# Mutating a nanobody against a DUF3892 domain

How does a binder grip a surface made largely of charged side chains, polar groups and exposed backbone? Water already satisfies those groups, so any that get buried need a replacement partner. That was the problem on this DUF3892 domain-containing protein from Chloroflexota, at a site spanning a helix end, strands and loops. All structures and binding effects described here were computed rather than measured.

Target: MAKKFDGVIEAVRYKNGQITIVRAFERRGATFSDRVLLDRKEFLERLKKGQRYVIGKRTELLASTFEVQEKSVQVLEQNGGEIISTRPDADHDELEQAPVF

Starting nanobody: QVQLQESGGGLVQAGGSLRLSCAASGRTSSIRVMGWFRQAPGKEREFVATVTLSSGRTVYADFVKGRFTLSRDNAKNMVYLQMNSLKPEDTAVYYCGASRFYNLYDGAADVQYWGQGTQVTVSS

Folding the sequences together gives this model.
């Protein structure tokens, strides 16, 4: 893990095969937020601004400690639509190791 | 499907220069970033440089230290790596890589398409 992340996705909600909500912790200066819910539009905006999100879980609130996957979440464009994934060969939304809520 | 073809490798004396080219063909409209990686014998493939095709923004590995310049020609679906002040430790197979991602945050793991590689050998 050589790169700093801006957010950690702890869980994801799908509807009709698309991510509609993510539950995340977001960087606030030197610490991270409590849980926030981001809808698809909000999450896409963060990713397109170059904010780096990884999948993981928070292990200690006061230390802002996380257990994270080594793969970053990004946006792909396909036929006028957008796909959210950690895999560059994805053909649909999927954050493979994130629990569904 | 995207195909990448490198060219321009070869043998050069230390201090010399080479210009590598990478041509993309096929369904290139989905490609957002292209770049160069290299692999020396017995080592893992390492990042050299990337360019975001829409903006022309480049990122270089620290070891480049201004010696290499990456450029693009979107009309021809080409990227070029101008390598100057070459050192023997630059000896490697250089691979062109491309991705539908906007960034290669995770290095080689974010690359979707690879070229076959072109050998660069720098003699002392």
């Amino acid at each position: 893990m050589a790169k700093k992340f801006d957010g950690v996705i702890e869980a994801v909600r799908y509807k009709n095969g698309q991510i509609t909500i993510v539950r995340a912790f977001e960087r606030r200066g030197a610490t991270f937020s409590d849980r926030v819910l981001l809808d698809r539009k909000e999450f896409l905006e963060r990713l397109k601004k170059g904010q780096r999100y990884v999948i993981g879980k928070r292990t200690e609130l006061l230390a802002s400690t996380f257990e994270v996957q080594e793969k970053s979440v990004q946006v792909l464009e396909q036929n006028g639509g957008e796909i959210i994934s950690t895999r560059p060969d994805a053909d649909h939304d999927e954050l493979e190791q994130a629990p569904v809520f | 499907q995207v195909q990448l073809q490198e060219s321009g490798g070869g043998l050069v004396q230390a201090g010399g220069s080479l210009r590598l080219s990478c041509a993309a063909s096929g369904r290139t409209s989905s490609i957002r970033v292209m770049g160069w990686f290299r692999q020396a014998p017995g080592k893992e493939r390492e990042f050299v440089a990337t360019v975001t095709l829409s903006s022309g923004r480049t990122v270089y590995a620290d070891f480049v230290k201004g010696r290499f310049t990456l450029s693009r020609d979107n009309a021809k679906n080409m990227v070029y790596l101008q390598m100057n002040s070459l050192k023997p430790e630059d000896t490697a197979v250089y691979y062109c890589g491309a991705s539908r991602f906007y960034n290669l945050y995770d290095g080689a793991a974010d690359v979707q398409y690879w070229g076959q590689g072109t050998q660069v050998t720098v003699s002392s």

Numbering is sequential along each chain, with no antibody scheme applied. All mutations were in the nanobody, and each mutant was compared with the parent, meaning the best design up to that point.

## p.Asp106Arg

Asp106 in CDR3 formed a salt bridge with target Arg52, lay against Lys71 and hydrogen-bonded to Ser72, including its backbone. With arginine there, predicted binding was greatly reduced.

No reliable pose emerged. A long cation was probably a poor match for the neighbouring target arginine and lysine, and it could not accept hydrogen bonds as the carboxylate had.

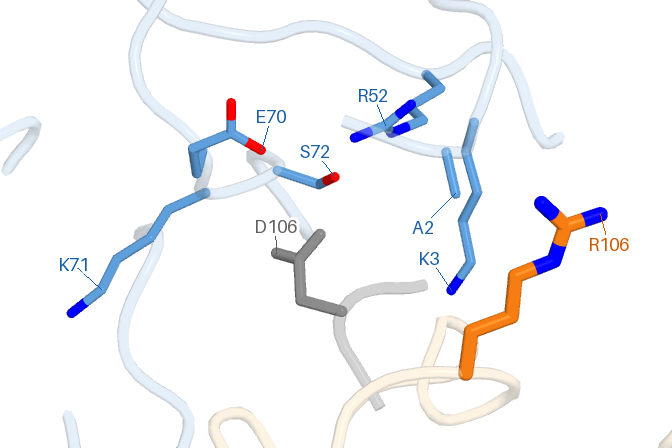
The p.Asp106Arg mutant is overlaid on the parent's pose near target Arg52, Lys71 and Ser72, with the old side chain gray, the new one orange and target residues blue. The close-ups each come from a single predicted structure, whose polar contacts are dashed; a bond that most other predictions lack is treated as absent in the text.

## p.Arg100Ala + p.Tyr102Arg + p.Asp106Gln

Within CDR3, Arg100 touched target Leu76 and hydrogen-bonded to the Ala90 backbone, Tyr102 hydrogen-bonded to Glu77, and Asp106 engaged Arg52, Lys71 and Ser72. This mutant ranked far worse.

Its placement was uncertain. Several polar contacts were at stake together, so no single mutation could be blamed.

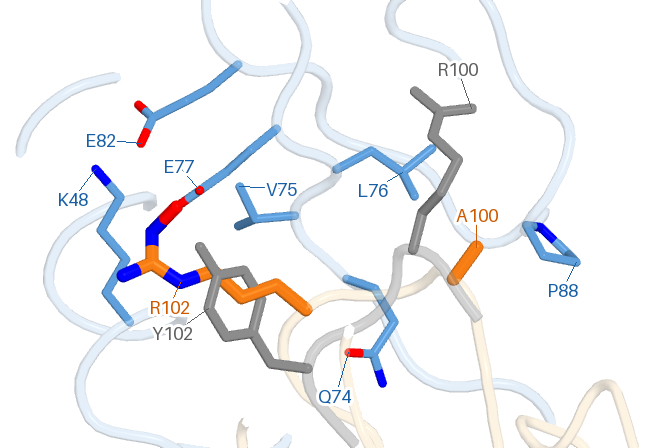
The p.Tyr102Arg and p.Arg100Ala sites are shown with target Lys48, Leu76 and Glu77.

## p.Arg100Glu

This mutation reversed the charge of Arg100, which reached target Leu76 and the Ala90 backbone. Computed binding went up sharply, and the mutant became the parent.

Glu100 only grazed target Val75, and the gains lay elsewhere. Binder Thr52 met target Lys49, binder Asn103 hydrogen-bonded to the Val73 backbone, and binder Tyr105 settled against Gly50. Removing arginine may have let the loops seat better, since glutamate itself contributed little direct contact.

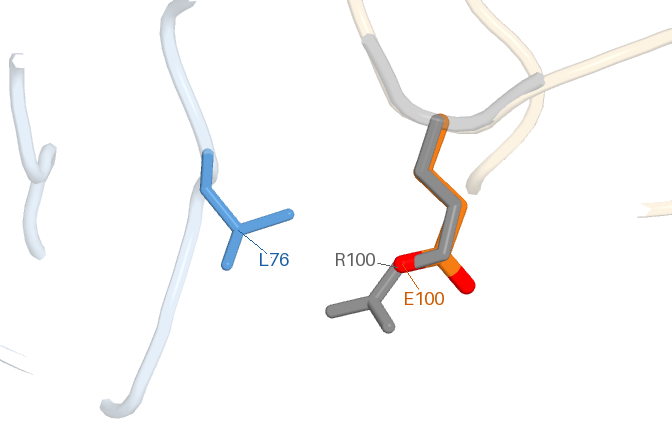
The binders before and after p.Arg100Glu are superposed beside target Leu76.

## p.Glu100Lys + p.Phe101Leu + p.Ala109Gly

Of these CDR3 residues, Glu100 brushed target Val75, Phe101 rested against Gln74, Leu76 and Pro88, and Ala109 had no lasting contact. Predicted binding improved, and all three mutations were carried forward.

Leu101 kept Gln74 and Leu76, while Lys100 and Gly109 made no persistent contact. The contacts did not explain the gain, but it suggested that position 100 had no need for a negative charge.

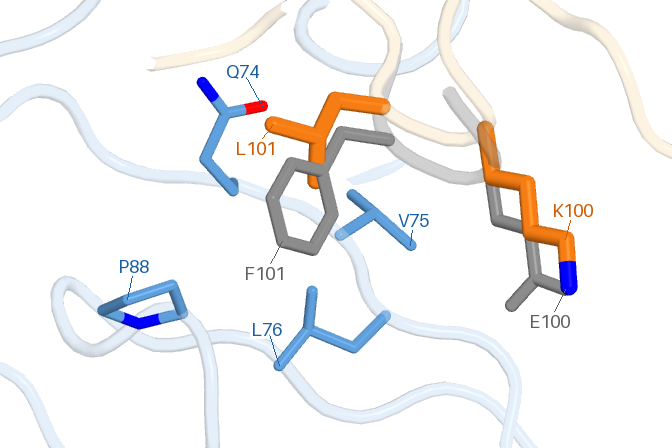
Target Gln74, Leu76 and Pro88 accompany p.Phe101Leu and p.Glu100Lys.

## p.Ser55Asp + p.Leu101Val + p.Tyr102Thr

Ser55 in CDR2 touched target Lys49 and hydrogen-bonded to its backbone. Leu101 covered Gln74 and Leu76, while Tyr102 lay against Lys48 and Val75 and bonded to Glu77. The combination was predicted to be severely damaging.

The complex could not be modelled with confidence. Valine and threonine may have been too short to reach the strand, and aspartate lacked serine's hydroxyl donor.

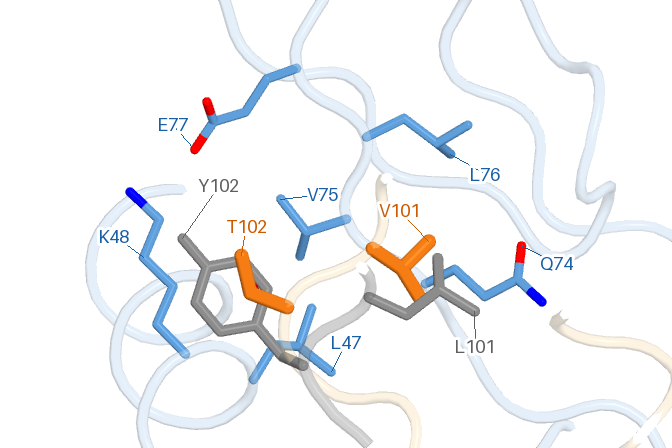
The view shows p.Tyr102Thr and p.Leu101Val near target Lys48, Gln74, Leu76 and Glu77.

## p.Val59Glu + p.Leu101Ala + p.Asp106Gly

Val59 in CDR2 had no regular target partner. Leu101 contacted target Gln74 and Leu76, and in this parent Asp106 touched only Lys71. Predicted binding was much weaker.

Glu59 and Gly106 found no stable contacts, Ala101 scarcely reached Gln74, and binder Asn103 lost its backbone hydrogen bond to that residue. Trimming two side chains probably left CDR3 poorly supported.

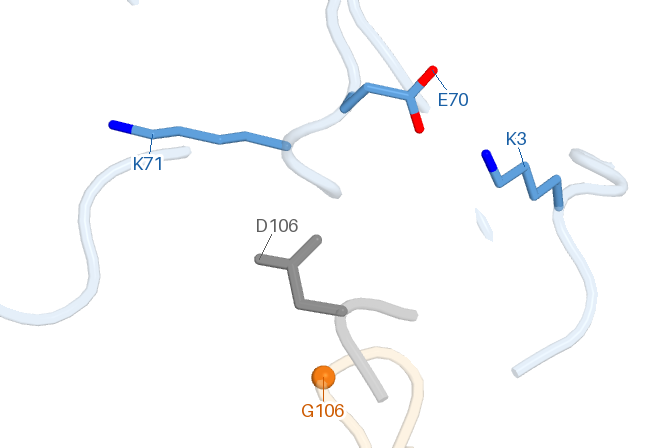
The p.Asp106Gly site appears with target Lys3, Glu70 and Lys71.

## p.Arg57Ser + p.Leu101Phe + p.Tyr105Leu

Arg57 in CDR2 formed a salt bridge with target Asp6 and touched Gly50 and Gln51. Leu101 sat against Gln74 and Leu76, and Tyr105 against Arg52. Computed binding fell steeply.

There was no dependable pose to inspect. Earlier parents had accommodated Phe101, so losing the salt bridge or the tyrosine ring seemed the likelier cause.

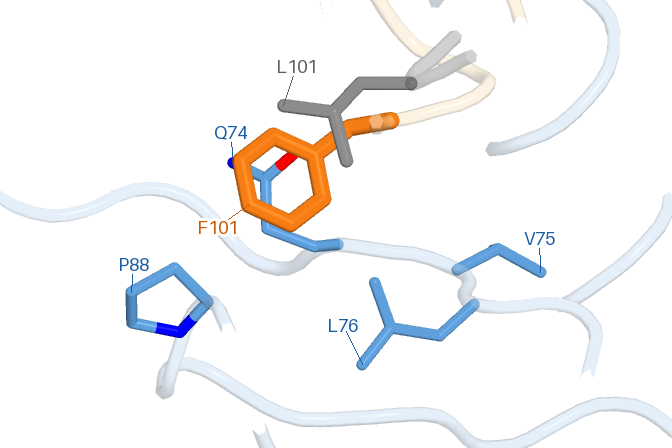
Target Gln74, Leu76 and Pro88 are drawn around p.Leu101Phe.

## p.Ser30Arg + p.Ala108Pro

Neither Ser30 in CDR1 nor Ala108 in CDR3 had a consistent target contact. The mutant ranked better and took over as parent.

Arg30 hydrogen-bonded to the backbone of target Glu77, which serine had presumably been too short to reach. Pro108 made no lasting contact but may have stiffened CDR3. Their contributions were not separated.

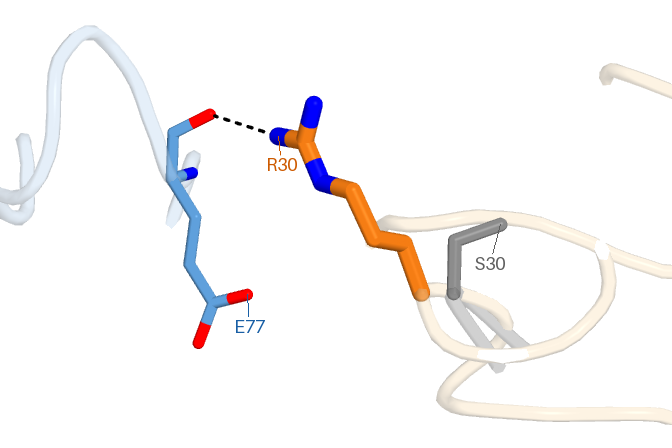
The p.Ser30Arg mutation is shown beside target Glu77.

## p.Arg30Ser + p.Leu101Phe

Arg30 bonded to the target Glu77 backbone, and Leu101 now touched Gln74, Leu76 and Pro88. Restoring both starting residues reduced predicted binding.

Ser30 lost the bond, while Phe101 kept leucine's partners. Binder Asn103 also lost its hydrogen bond to the target Val73 backbone, and binder Asp110 left Pro88. Either the shorter reach at 30 or the added bulk at 101 could have been responsible.

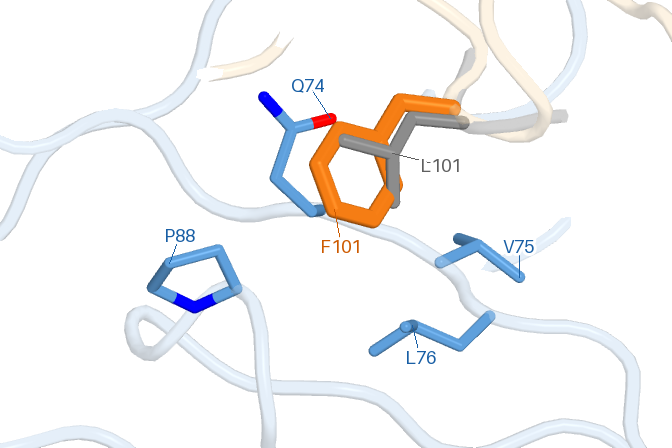
Here p.Leu101Phe is seen with target Gln74, Val75, Leu76 and Pro88.

## p.Leu101Tyr

Leu101, against target Gln74, Leu76 and Pro88, was the only residue changed. Predicted binding was weaker.

Tyr101 retained Gln74 and Leu76 but not Pro88. Binder Lys100 gained contact with Leu76, but binder Tyr102, Asn103 and Tyr105 lost contacts with target Glu77, Val73 and Ala2, respectively. The larger ring probably nudged the rest of CDR3 out of position.

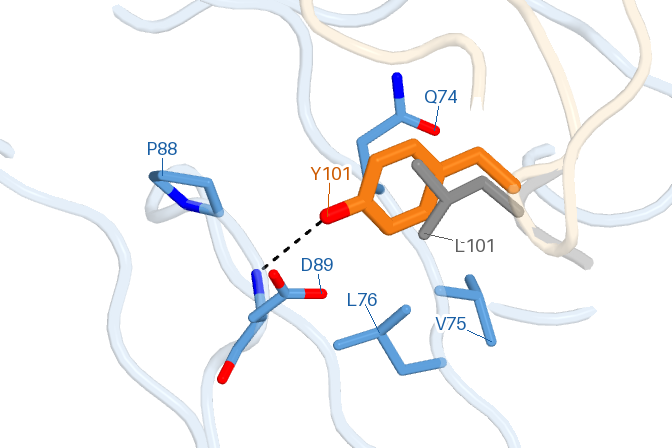
The close-up shows p.Leu101Tyr with target Gln74, Leu76, Pro88 and Asp89.

## p.Thr52Ser + p.Ser54Thr

In CDR2, Thr52 leaned on target Lys49 and Gly50, and Ser54 hydrogen-bonded to the Lys48 backbone. Computed binding went down.

Thr54 preserved the bond, but Ser52 only skimmed Lys48 and Lys49. Binder Leu101 also lost target Pro88, and Tyr102 no longer pressed against Glu77. Threonine's methyl at 52 may have helped seat the binder on the helix end, although the extra methyl at 54 could also have interfered.

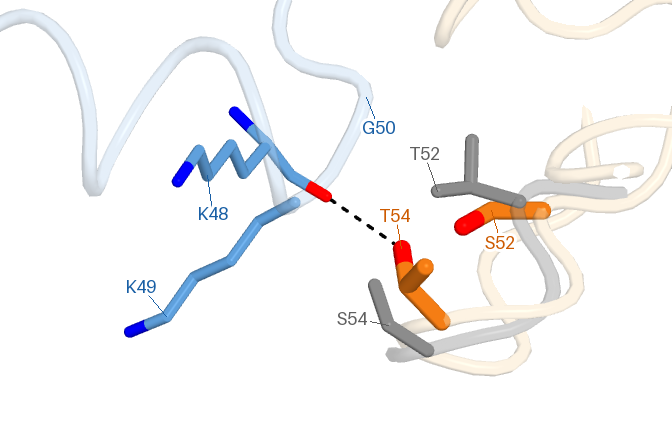
Target Lys48, Lys49 and Gly50 are drawn with p.Thr52Ser and p.Ser54Thr.

## p.Arg30Lys + p.Ser55Arg

Arg30 hydrogen-bonded to the backbone of target Glu77, and Ser55 to that of Lys49. This pair ranked far below the parent.

Lys30 hardly reached Glu77, and Arg55 lay against Lys49, bringing like charges together. Binder Thr52 and Ser54 lost their contacts with target residues 48 to 50, suggesting that bulk and repulsion had pushed CDR2 away.

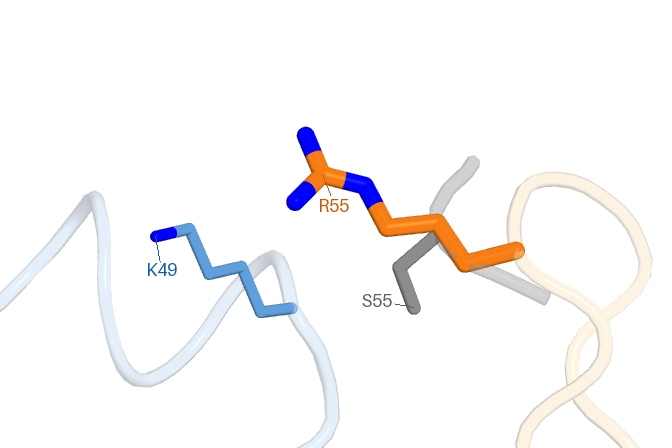
The p.Ser55Arg site is pictured next to target Lys49.

## p.Arg32Lys + p.Leu101Phe

Arg32 in CDR1 formed a salt bridge with target Glu77, while Leu101 contacted Gln74, Leu76 and Pro88. The mutant ranked worse.

Both replacements kept those partners, and binder Asp106 even regained its salt bridge with target Arg52. However, binder Tyr102, Asn103 and Tyr105 lost the same contacts as with Tyr101. That pattern pointed to the aromatic ring at 101, without clearing Lys32.

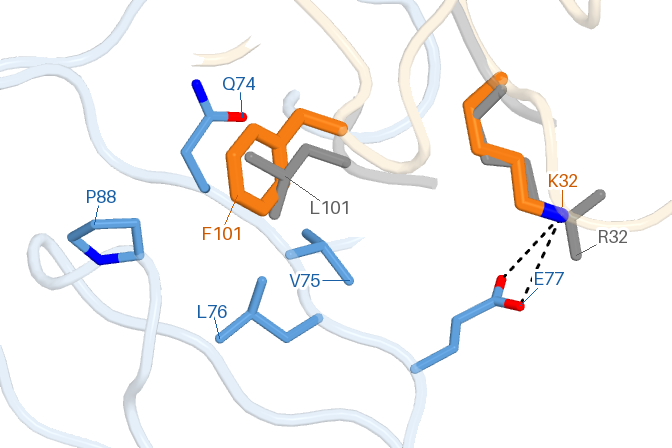
Both p.Leu101Phe and p.Arg32Lys are shown with target Gln74, Leu76, Glu77 and Pro88.

## p.Ser55Trp + p.Arg57Tyr + p.Tyr102Ile

Ser55 bonded to the target Lys49 backbone, and Arg57 to Asp6 and the Gly50 backbone. Tyr102 touched Lys48 and Val75 and bonded to Glu77. Predicted binding dropped substantially.

No trustworthy pose was found. Tryptophan may have crowded the helix end, while the other mutations removed a charge partner for Asp6 and a hydroxyl for Glu77.

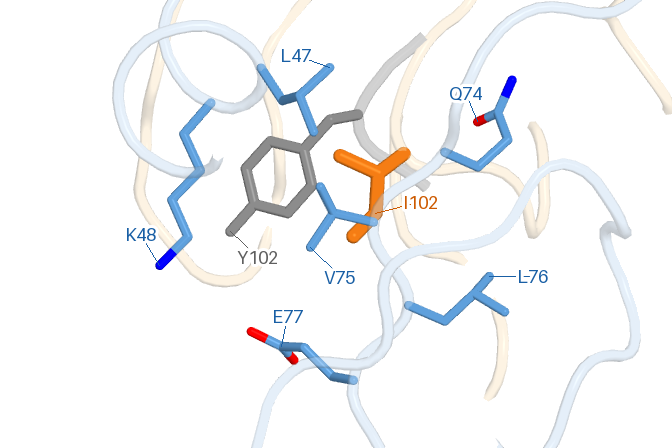
Target Lys48, Val75 and Glu77 frame p.Tyr102Ile.

## p.Ser55Asp + p.Asp106Gly + p.Asp110Tyr

Ser55 engaged target Lys49, and Asp106 touched Lys71 and hydrogen-bonded to Ser72. Asp110 in CDR3 bonded to Gln74 and touched Pro88. Together the mutations were predicted to be highly damaging.

Tyr110 hydrogen-bonded to the Ser72 and Thr86 backbones and lay against Gln74 and Pro88. Gly106 kept only glancing contacts, however, and Asp55 had no stable partner despite its charge complementing Lys49. Binder Thr52 and Ser54 also let go, although Arg57 gained a bond to the target Lys49 backbone. The losses apparently outweighed the gains.

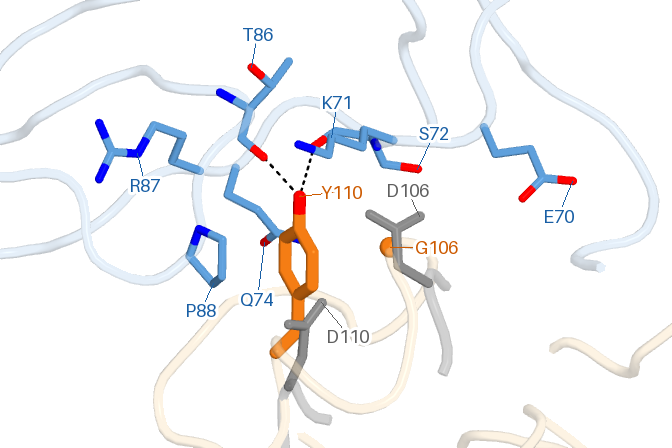
The p.Asp110Tyr and p.Asp106Gly sites appear with target Lys71, Ser72, Gln74, Thr86 and Pro88.

## p.Leu101Asn + p.Asp106Ser

Leu101 rested against target Gln74, Leu76 and Pro88, and Asp106 against Lys71 and Ser72. Computed binding went down markedly.

Asn101 touched Leu76 and hydrogen-bonded to Gln74 and the Pro88 backbone, while Ser106 kept the Ser72 bonds but lost Lys71. Binder Phe47 gained contact with target Lys3, and Tyr102 a backbone bond to Val75. Meanwhile binder Asn103 lost its bonds to target Gln74, and Ser54 its bond to Lys48. The new polar contacts probably could not make up for the lost hydrophobic surface and negative charge.

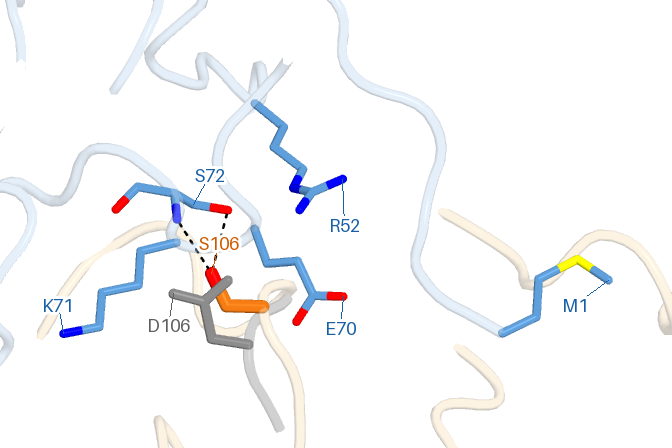
The p.Asp106Ser mutation is shown near target Arg52, Lys71 and Ser72.

## The resulting design

The best design overall was the parent established by p.Ser30Arg + p.Ala108Pro. Relative to the start it carried p.Ser30Arg + p.Arg100Lys + p.Phe101Leu + p.Ala108Pro + p.Ala109Gly. It ranked far better than the start, and its interface was predicted with confidence.

Final nanobody: QVQLQESGGGLVQAGGSLRLSCAASGRTSRIRVMGWFRQAPGKEREFVATVTLSSGRTVYADFVKGRFTLSRDNAKNMVYLQMNSLKPEDTAVYYCGASKLYNLYDGPGDVQYWGQGTQVTVSS

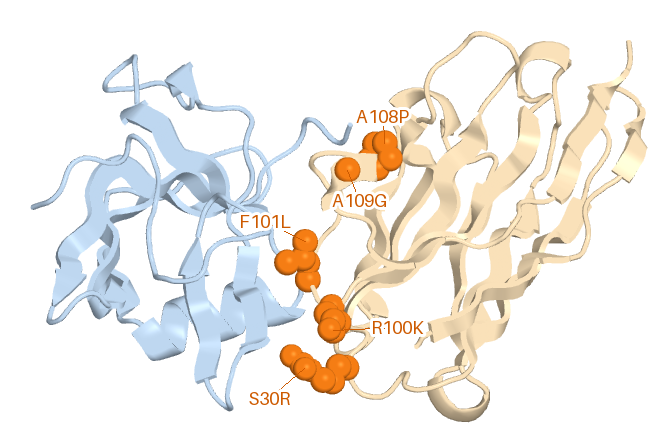
The whole complex is shown with the target pale blue, the binder pale orange and side chains differing from the start as orange spheres.

## What this target wanted

Along the target's strand, the predictions favored a medium hydrophobic side chain at binder position 101, with leucine covering Gln74, Leu76 and Pro88. Around it, binder Tyr102, Asn103 and Asp110 supplied hydrogen bonds to target Glu77, Val73 and Gln74, while binder Arg30 and Arg32 met Glu77 through its backbone and its charge. Binder Tyr105 covered target Ala2, Gly50 and Arg52. Aspartate was preferred at 106, beside target Lys71 and Ser72, and every mutant replacing it ranked far worse.

At the helix end, the predictions favored small hydroxyl side chains: binder Thr52 for close fit, and Ser54 and Ser55 for the backbone of target Lys48 and Lys49. Binder Arg57 supplied a positive charge for target Asp6.

The clearest things to avoid were arginine at 100 or 106 and tyrosine at 101. Other replacements for Leu101, and bulky or charged residues at 55, were also disfavored, though that evidence came from combined mutations.